# Swapping side chains on a minibinder against a YbgC/YbaW thioester hydrolase

The binder covers an exposed strand edge and the loops beside it on its target, a YbgC/YbaW family acyl-CoA thioester hydrolase from Pseudomonadota. Such an edge offers backbone hydrogen bonds to a partner strand.

Target sequence: MARKFRTSLDIRWGDLDAFNHVSNVAYLRYIEECRAQWMDSVPSHWQGPETGPVVANININYRQAIVWPARIEVSLKPLSPGRSSIKLEHEIRALDAEGRVGELYADATSTLVWIDKKSGESVPLPVSIRELAAAED

Starting minibinder, 90 residues: GFLMNFTLNIDYKPFKGEDGKLWVEVTERFLIAEPVDPEELERAKAEAKEKVEEYVRDLGADAEVEDVPAEDTASDKTVLFAFRYKAPLN

Co-folded model of the target and the binder:
């Protein structure tokens, strides 16, 4: 089974909206950060001046508001890749002081497509991304 | 309480602009599984649009945020409202 990638972070005061909840946009930034760390976890070129990933779709279910202060775990699980695309599953959960994962704040999927940066046309996934997605526990 | 269970679906469609650079057309759809009070819905839509407009301004884009007719995208969820805008592709 594909390896689940995890990262953790403390909620920043600046992430809050006018209702003292973490803004909806901030959840997307947490997912983006986790995804960037996942792709950067191997020593290889997953993007360059000519090609790179773009987000084609995000679908996020907001289950519970996050209030400050809080620590969270953001996780990512890659699904079977296509020729030029890959779908990722995400969760954002509470993280306690002992490192235990708790309540679900959000679950999501995102779809990435690799493109030629000049033309916008899709290109095959880098081998490094394909291998990273196939990694097992 | 104030916790709300809703779904945000965002589609990104890249295109080449008149400036020869890549742009993305973004469609944000807000979905909820249960009926909402019309007054709450109107307030939520206004708030969401304000946040999207703020985001587009921060990107330096001058594209107008437009309302898009709601679509039924799932068997157990109804699209409440949607917005569309254009932004530079990073």
């Amino acid at each position: 089974m594909a390896r689940k990638f995890r990262t953790s972070l403390d909620i920043r005061w600046g992430d809050l909206d006018a209702f003292n909840h973490v803004s909806n946009v901030a959840y997307l930034r947490y997912i983006e950060e986790c995804r960037a760390q996942w792709m950067d976890s191997v020593p290889s070129h997953w993007q360059g001046p000519e090609t790179g990933p773009v987000v084609a779709n995000i679908n996020i279910n907001y289950r519970q508001a996050i209030v400050w202060p809080a620590r969270i775990e953001v996780s990512l699980k890659p699904l079977s890749p296509g020729r030029s695309s890959i779908k990722l599953e995400h969760e954002i959960r509470a993280l306690d002081a002992e490192g235990r994962v708790g309540e679900l704040y959000a679950d999501a999927t995102s779809t990435l497509v690799w493109i030629d940066k000049k033309s916008g046309e899709s290109v095959p996934l880098p081998v490094s991304i394909r291998e990273l997605a196939a990694a097992e526990d | 309480g104030f916790l709300m269970n809703f779904t945000l679906n965002i589609d990104y469609k890249p295109f080449k602009g008149e400036d020869g650079k890549l742009w993305v057309e973004v469609t944000e759809r807000f979905l909820i599984a249960e009926p909402v009070d019309p007054e709450e819905l109107e307030r939520a839509k206004a708030e969401a649009k304000e946040k999207v407009e703020e985001y587009v301004r921060d990107l330096g884009a001058d594209a107008e945020v437009e309302d898009v007719p709601a679509e039924d995208t799932a068997s157990d969820k109804t699209v409440l409202f949607a917005f569309r805008y254009k932004a530079p592709l990073n």

The binder's first strand pairs with this edge, its F6, L8, I10 and Y12 bonding backbone to backbone with target Y62, I60, I58 and A56. Between them, binder T7, N9 and D11 hydrogen-bond to a row of target asparagines, N57, N59 and N61. Binder L3 rests against target Q64 and A65, while binder K16 and L22 meet the target loop from K117 to G120.

All structures and effects on binding here come from a computer model's assessment of the interface, with nothing measured. Each round makes one swap in the parent, the best design so far.

## 1. Y12F

Y12F, in the binder's first strand, comes out level with the parent in the prediction. Either ring lies against target V55, A56 and I58, and the backbone bond to A56 persists, suggesting that the hydroxyl is dispensable. Contacts also shift near the binder's N-terminus, without benefit. The parent keeps Y12.

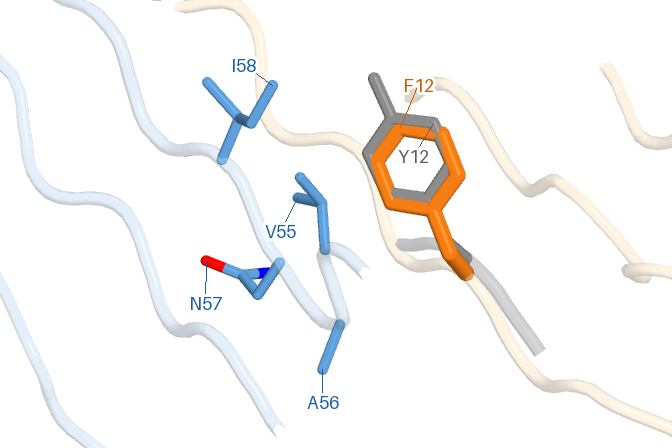
Y12F beside target V55, A56, N57 and I58, with the old side chain gray, the new one orange and target residues blue. Throughout, dashed lines are the polar contacts of just the one model drawn; the text goes by what most predictions agree on, which may be fewer bonds.

## 2. E47R

Reversing a charge in the binder's first helix with E47R leaves the prediction about the same. Glutamate only grazes target F19, whereas arginine leans on it and forms a salt bridge with target D17. Meanwhile binder L3 loses target A65, and binder N9 its bond to target N59, which may offset the gain. E47 stays.

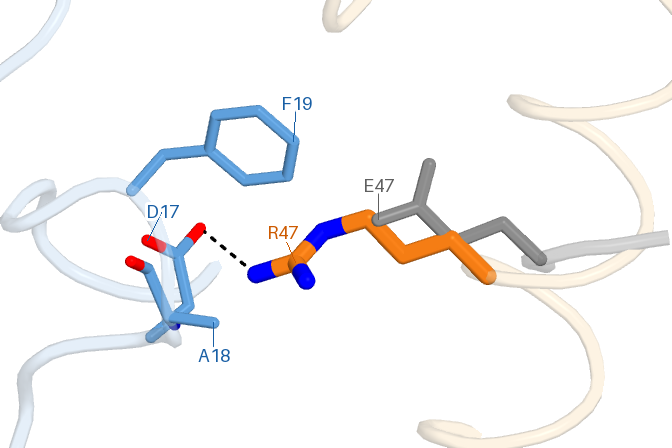
E47R with target D17, A18 and F19.

## 3. F6W

F6W enlarges a ring in the first strand and ends in a predicted tie. Tryptophan preserves the packing and backbone bond with target Y62 and also reaches target N24. There seems to be room for the bulk but little reward for it, and the swap is dropped.

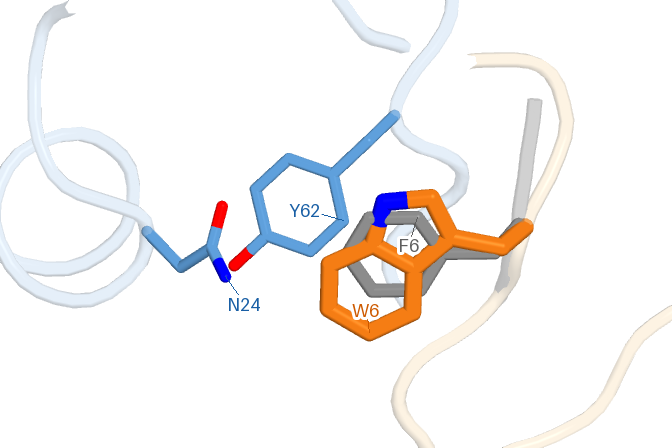
F6W near target N24 and Y62.

## 4. N5T

With N5T, early in the first strand, the design is neither ahead nor behind in the prediction. Asparagine skims target Y62 and R63, while threonine settles against R63. Threonine generally suits strands, but it brings no clear advantage here, so N5 remains.

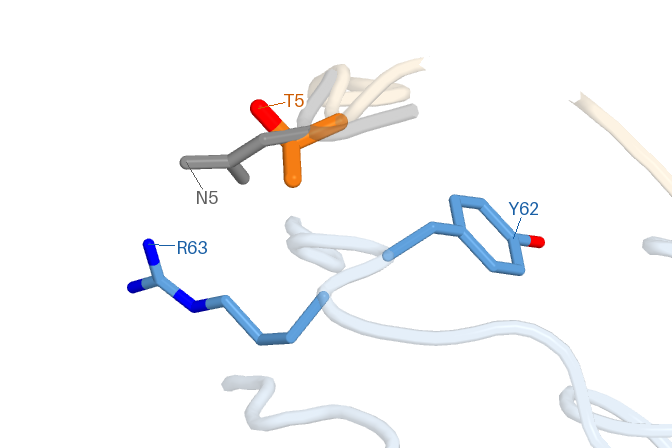
N5T alongside target Y62 and R63.

## 5. E47F

E47F puts an aromatic ring on the first helix and draws even with the parent in the prediction. The ring turns a glancing contact with target F19 into real packing, and binder M4 gains target Y62 and Q64. As with arginine, engaging F19 appears to add little. The parent is unchanged.

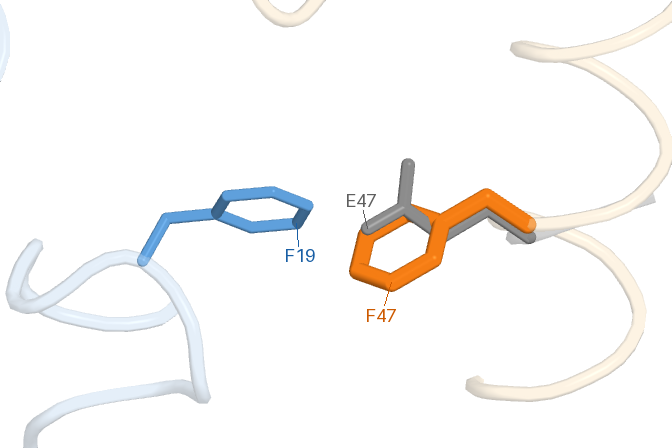
E47F and target F19.

## 6. N5G

Removing a side chain with N5G makes no real difference to the prediction. In place of asparagine's faint contacts with target Y62 and R63, glycine makes a backbone bond to Y62, and neighboring binder M4 settles onto the target. The side chain at position 5 looks unimportant, and the swap is not kept.

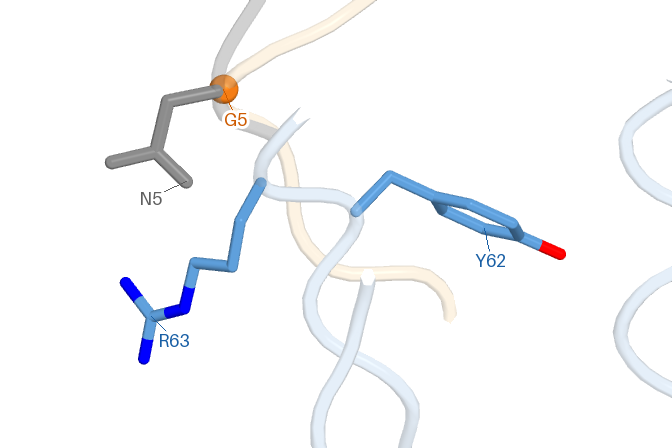
N5G next to target Y62 and R63.

## 7. E47V

The helix swap E47V finishes on a par with the parent in the prediction. The small, branched valine gives up glutamate's light touch on target F19 and finds no lasting partner. That touch is apparently expendable, and the parent carries on as it is.

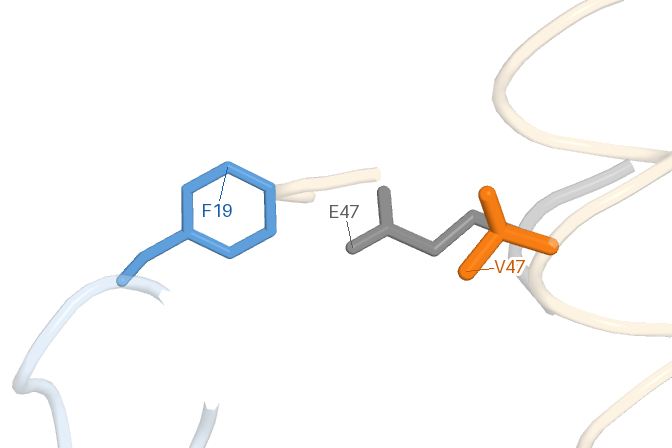
E47V shown with target F19.

## 8. N9T

After N9T, in the middle of the paired strand, the prediction holds steady. Asparagine hydrogen-bonds to target N57 and N59, and threonine retains only N59. Either the lost bond matters little, or new contacts compensate: binder F2 reaches target N24, and binder M4 reaches target Q64 and A65. N9 is retained.

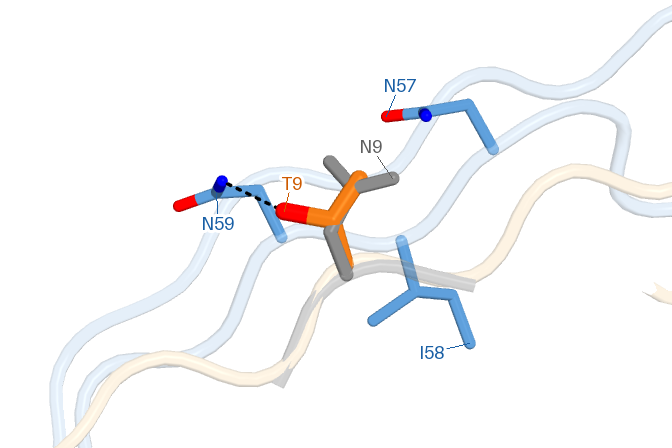
N9T opposite target N57, I58 and N59.

## 9. E47A

E47A trims the helix side chain to a methyl group, and the computed result matches the parent's. Alanine loses the marginal contact with target F19. With acidic, basic, aromatic and small residues all faring alike, position 47 seems to have little say in this interface. Glutamate stays.

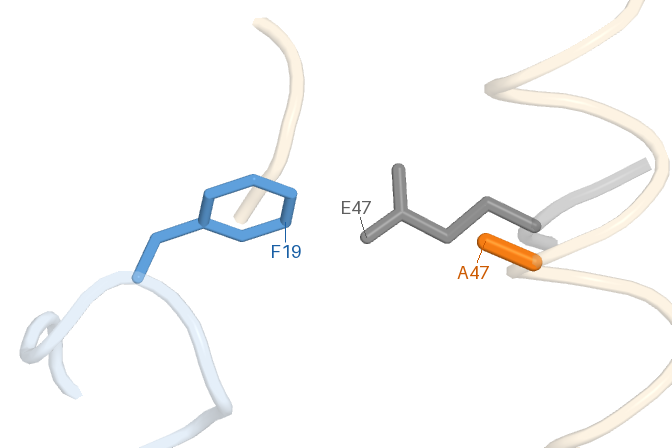
E47A in a view with target F19.

## 10. K51F

K51F, a turn farther along the first helix, comes out ahead in the prediction. Lysine hardly reaches target D17, whereas phenylalanine sits against N24 and V25 on a target helix. Binder L3 gains a backbone hydrogen bond to target N24 while losing A65, and binder M4 gains target Y62 and Q64.

The ring plausibly covers nonpolar surface around V25 better than a charged, flexible lysine can, widening the interface beyond the paired strands. This design becomes the parent.

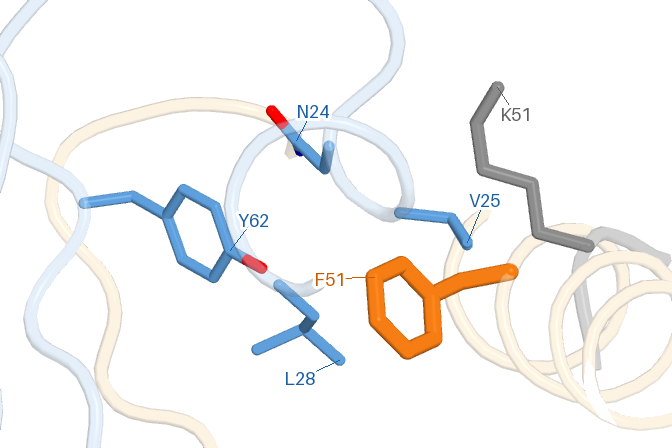
K51F with target N24, V25, L28 and Y62, the old binder laid onto the new pose.

## 11. M4E

M4E, in the binder's N-terminal loop, falls behind the new parent in the prediction. Methionine lies across target Y62, Q64 and A65, but glutamate holds only A65. Binder L3 and F51 both lose target N24, and binder Y12 loses target N57. A carboxylate is costly to shield from water and may unsettle this patch. The parent keeps M4.

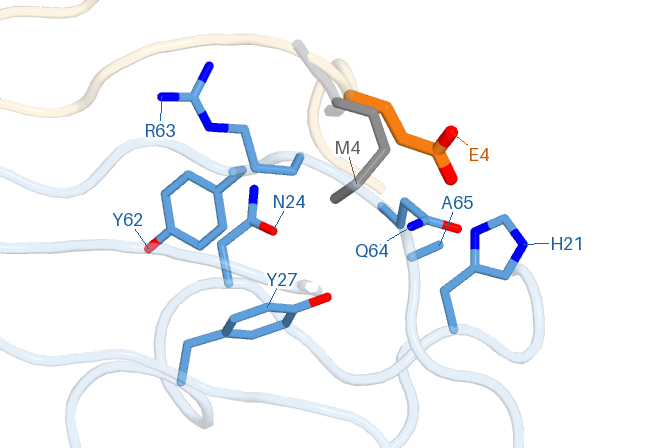
M4E among target residues including N24, Y62, Q64 and A65.

## 12. D11H

The first-strand swap D11H leaves the design's predicted standing unchanged. Aspartate's hydrogen bond to target N57 gives way to histidine's slight contact with A56 and N57. Binder N9 picks up a bond to the backbone of target I58, perhaps making up the difference. D11 stays.

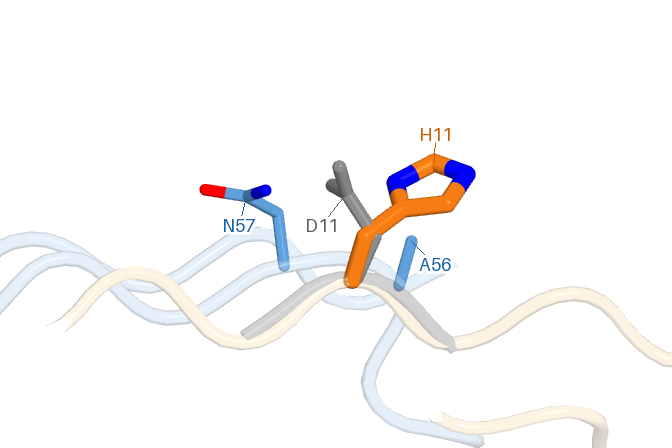
D11H beside target A56 and N57.

## 13. E54V

With E54V in the first helix, the design comes out behind in the prediction. Glutamate hydrogen-bonds to target S23 and rests against V25, while valine keeps hold of neither. Binder D58 also loses target V25, and binder L3 and Y12 lose contacts with target N24 and N57, respectively. Glutamate's reach and polar tip probably help seat the helix, and E54 is kept.

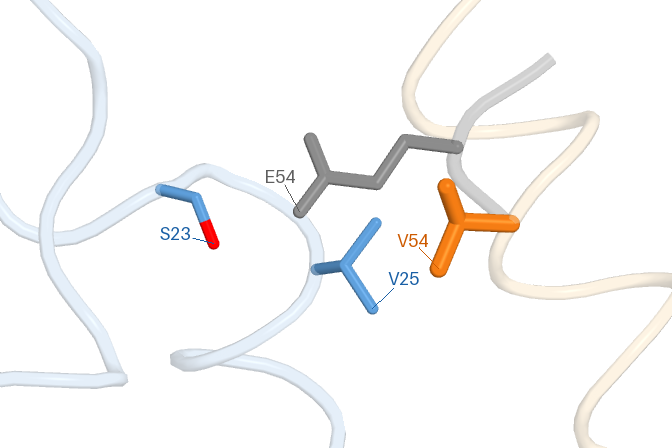
E54V with target S23 and V25.

## 14. M4V

M4V shortens the loop side chain and keeps pace with the parent in the prediction. Of methionine's target partners, valine retains only Q64, but binder F2 moves against target N24, Y27 and A65. Binder D58 loses its packing with target R29. The loop seems able to rearrange around a small uncharged residue, and the parent stands.

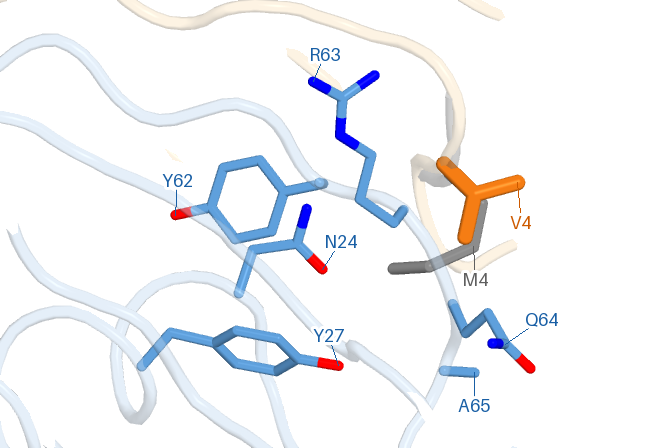
M4V near target N24, Y27, Y62, Q64 and A65.

## 15. M4Y

For M4Y, the prediction is a draw. Tyrosine covers target Y62, Q64 and A65 just as methionine does, and other contacts are undisturbed. The ring appears to be an equivalent substitute in this loop and is not carried forward.

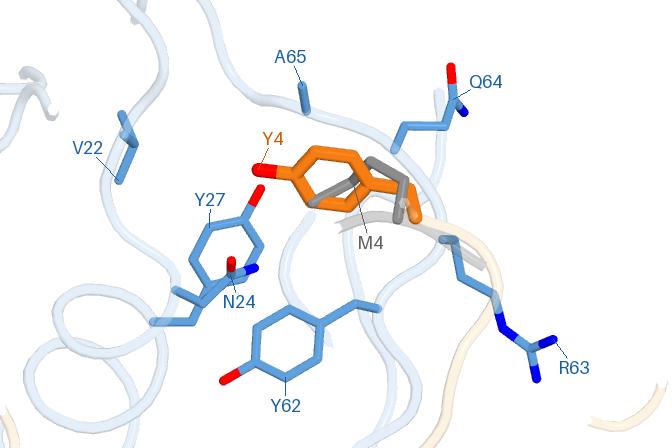
M4Y with target residues including Y62, R63, Q64 and A65.

## 16. M4H

M4H lands about even with the parent in the prediction. Histidine sustains none of methionine's target contacts, and binder L3 loses its bond to target N24. Since these losses are tolerated, glutamate's setback in round 11 more likely reflects its charge, or the disturbance around binder F51, than lost packing at position 4. M4 remains.

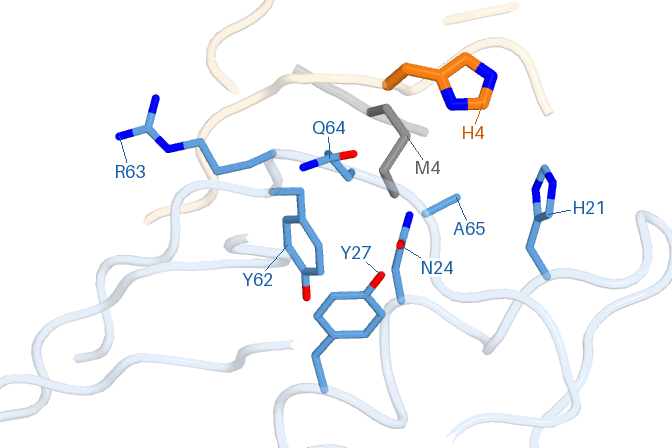
M4H among target H21, N24, Y27 and Y62 through A65.

## 17. L41R

L41R, near the beginning of the first helix, moves the design ahead in the prediction. Neither leucine nor arginine has a persistent target contact, so the contacts do not explain the gain. Arginine might suit a solvent-facing site or improve the binder's charge balance, but both ideas are conjecture. R41 joins F51 in the parent.

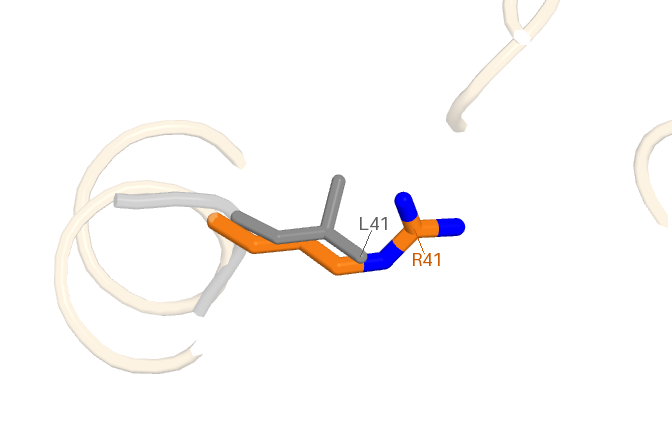
L41R, with no target residue close enough to draw.

## 18. P35I

P35I, in a binder loop, produces no clear change in the prediction. Isoleucine lifts proline's constraint on the backbone, but neither residue engages the target, and the loop seems to accept both. The parent retains P35.

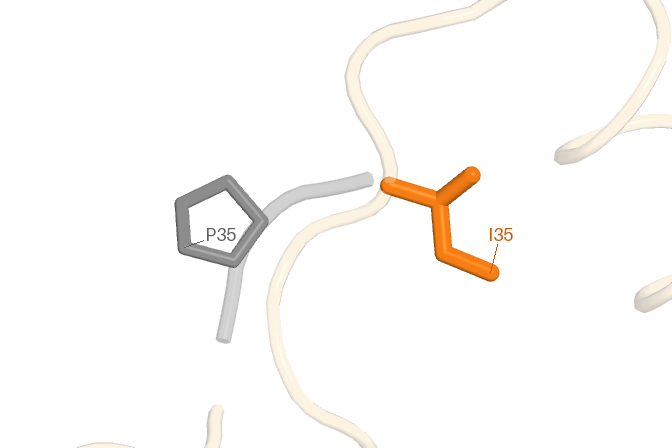
P35I, with no target residue within drawing range.

## 19. E18D

Shortening an acidic loop residue with E18D gives a predicted result much like the parent's. The charge is conserved and neither side chain holds on to the target, which is consistent with the tie. E18 stays.

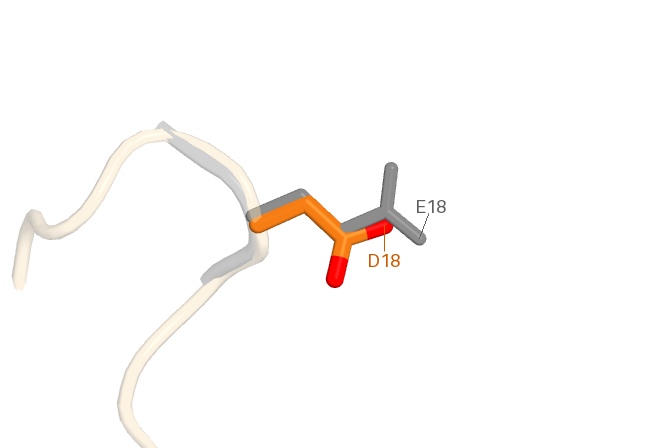
E18D, too far from the target for any of its residues to appear.

## What this target wants from a binder

The best design carries K51F and L41R, and it comes out far ahead of the start in the prediction.

Final sequence: GFLMNFTLNIDYKPFKGEDGKLWVEVTERFLIAEPVDPEERERAKAEAKEFVEEYVRDLGADAEVEDVPAEDTASDKTVLFAFRYKAPLN

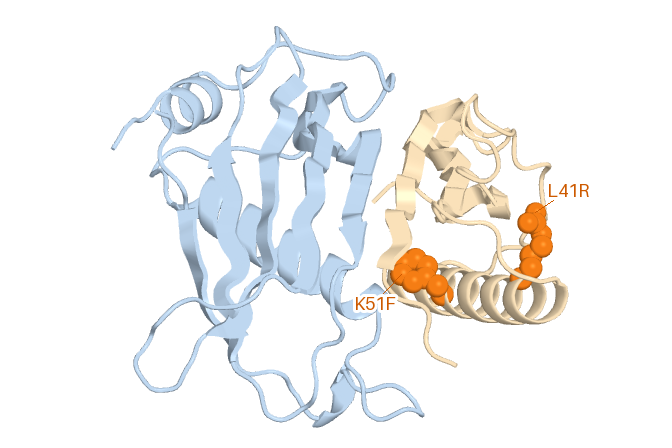
The final complex, with the target pale blue, the binder pale orange and side chains that differ from the start as orange spheres.

The predictions favor a strand paired along target A56 to Y62, with hydrophobic or aromatic residues at binder positions 6, 8, 10 and 12. Tryptophan at 6 and phenylalanine at 12 are tolerated, while the roles of 8 and 10 are inferred from contacts alone. Polar residues at 7, 9 and 11 meet the target's asparagines, with some freedom at 9 and 11. Binder K16, L22 and L89 add untested contacts around target K117 to G120 and V54.

They also favor a binder helix seated against target S23 to R29. An aromatic ring at 51 does better than lysine, covering target N24 and V25, and glutamate at 54 does better than valine, reaching target S23. In the confidently modelled final interface, binder Y55 also lies against target V25 and L28, and binder D58 forms a salt bridge with target R29. Away from the interface, arginine is preferred to leucine at 41, for reasons that remain unclear.

The swaps to avoid, by these predictions, are glutamate at binder position 4, where the other residues tried are tolerated, and a short nonpolar valine at 54. Extra contacts from positions 5 and 47 bring no computed advantage.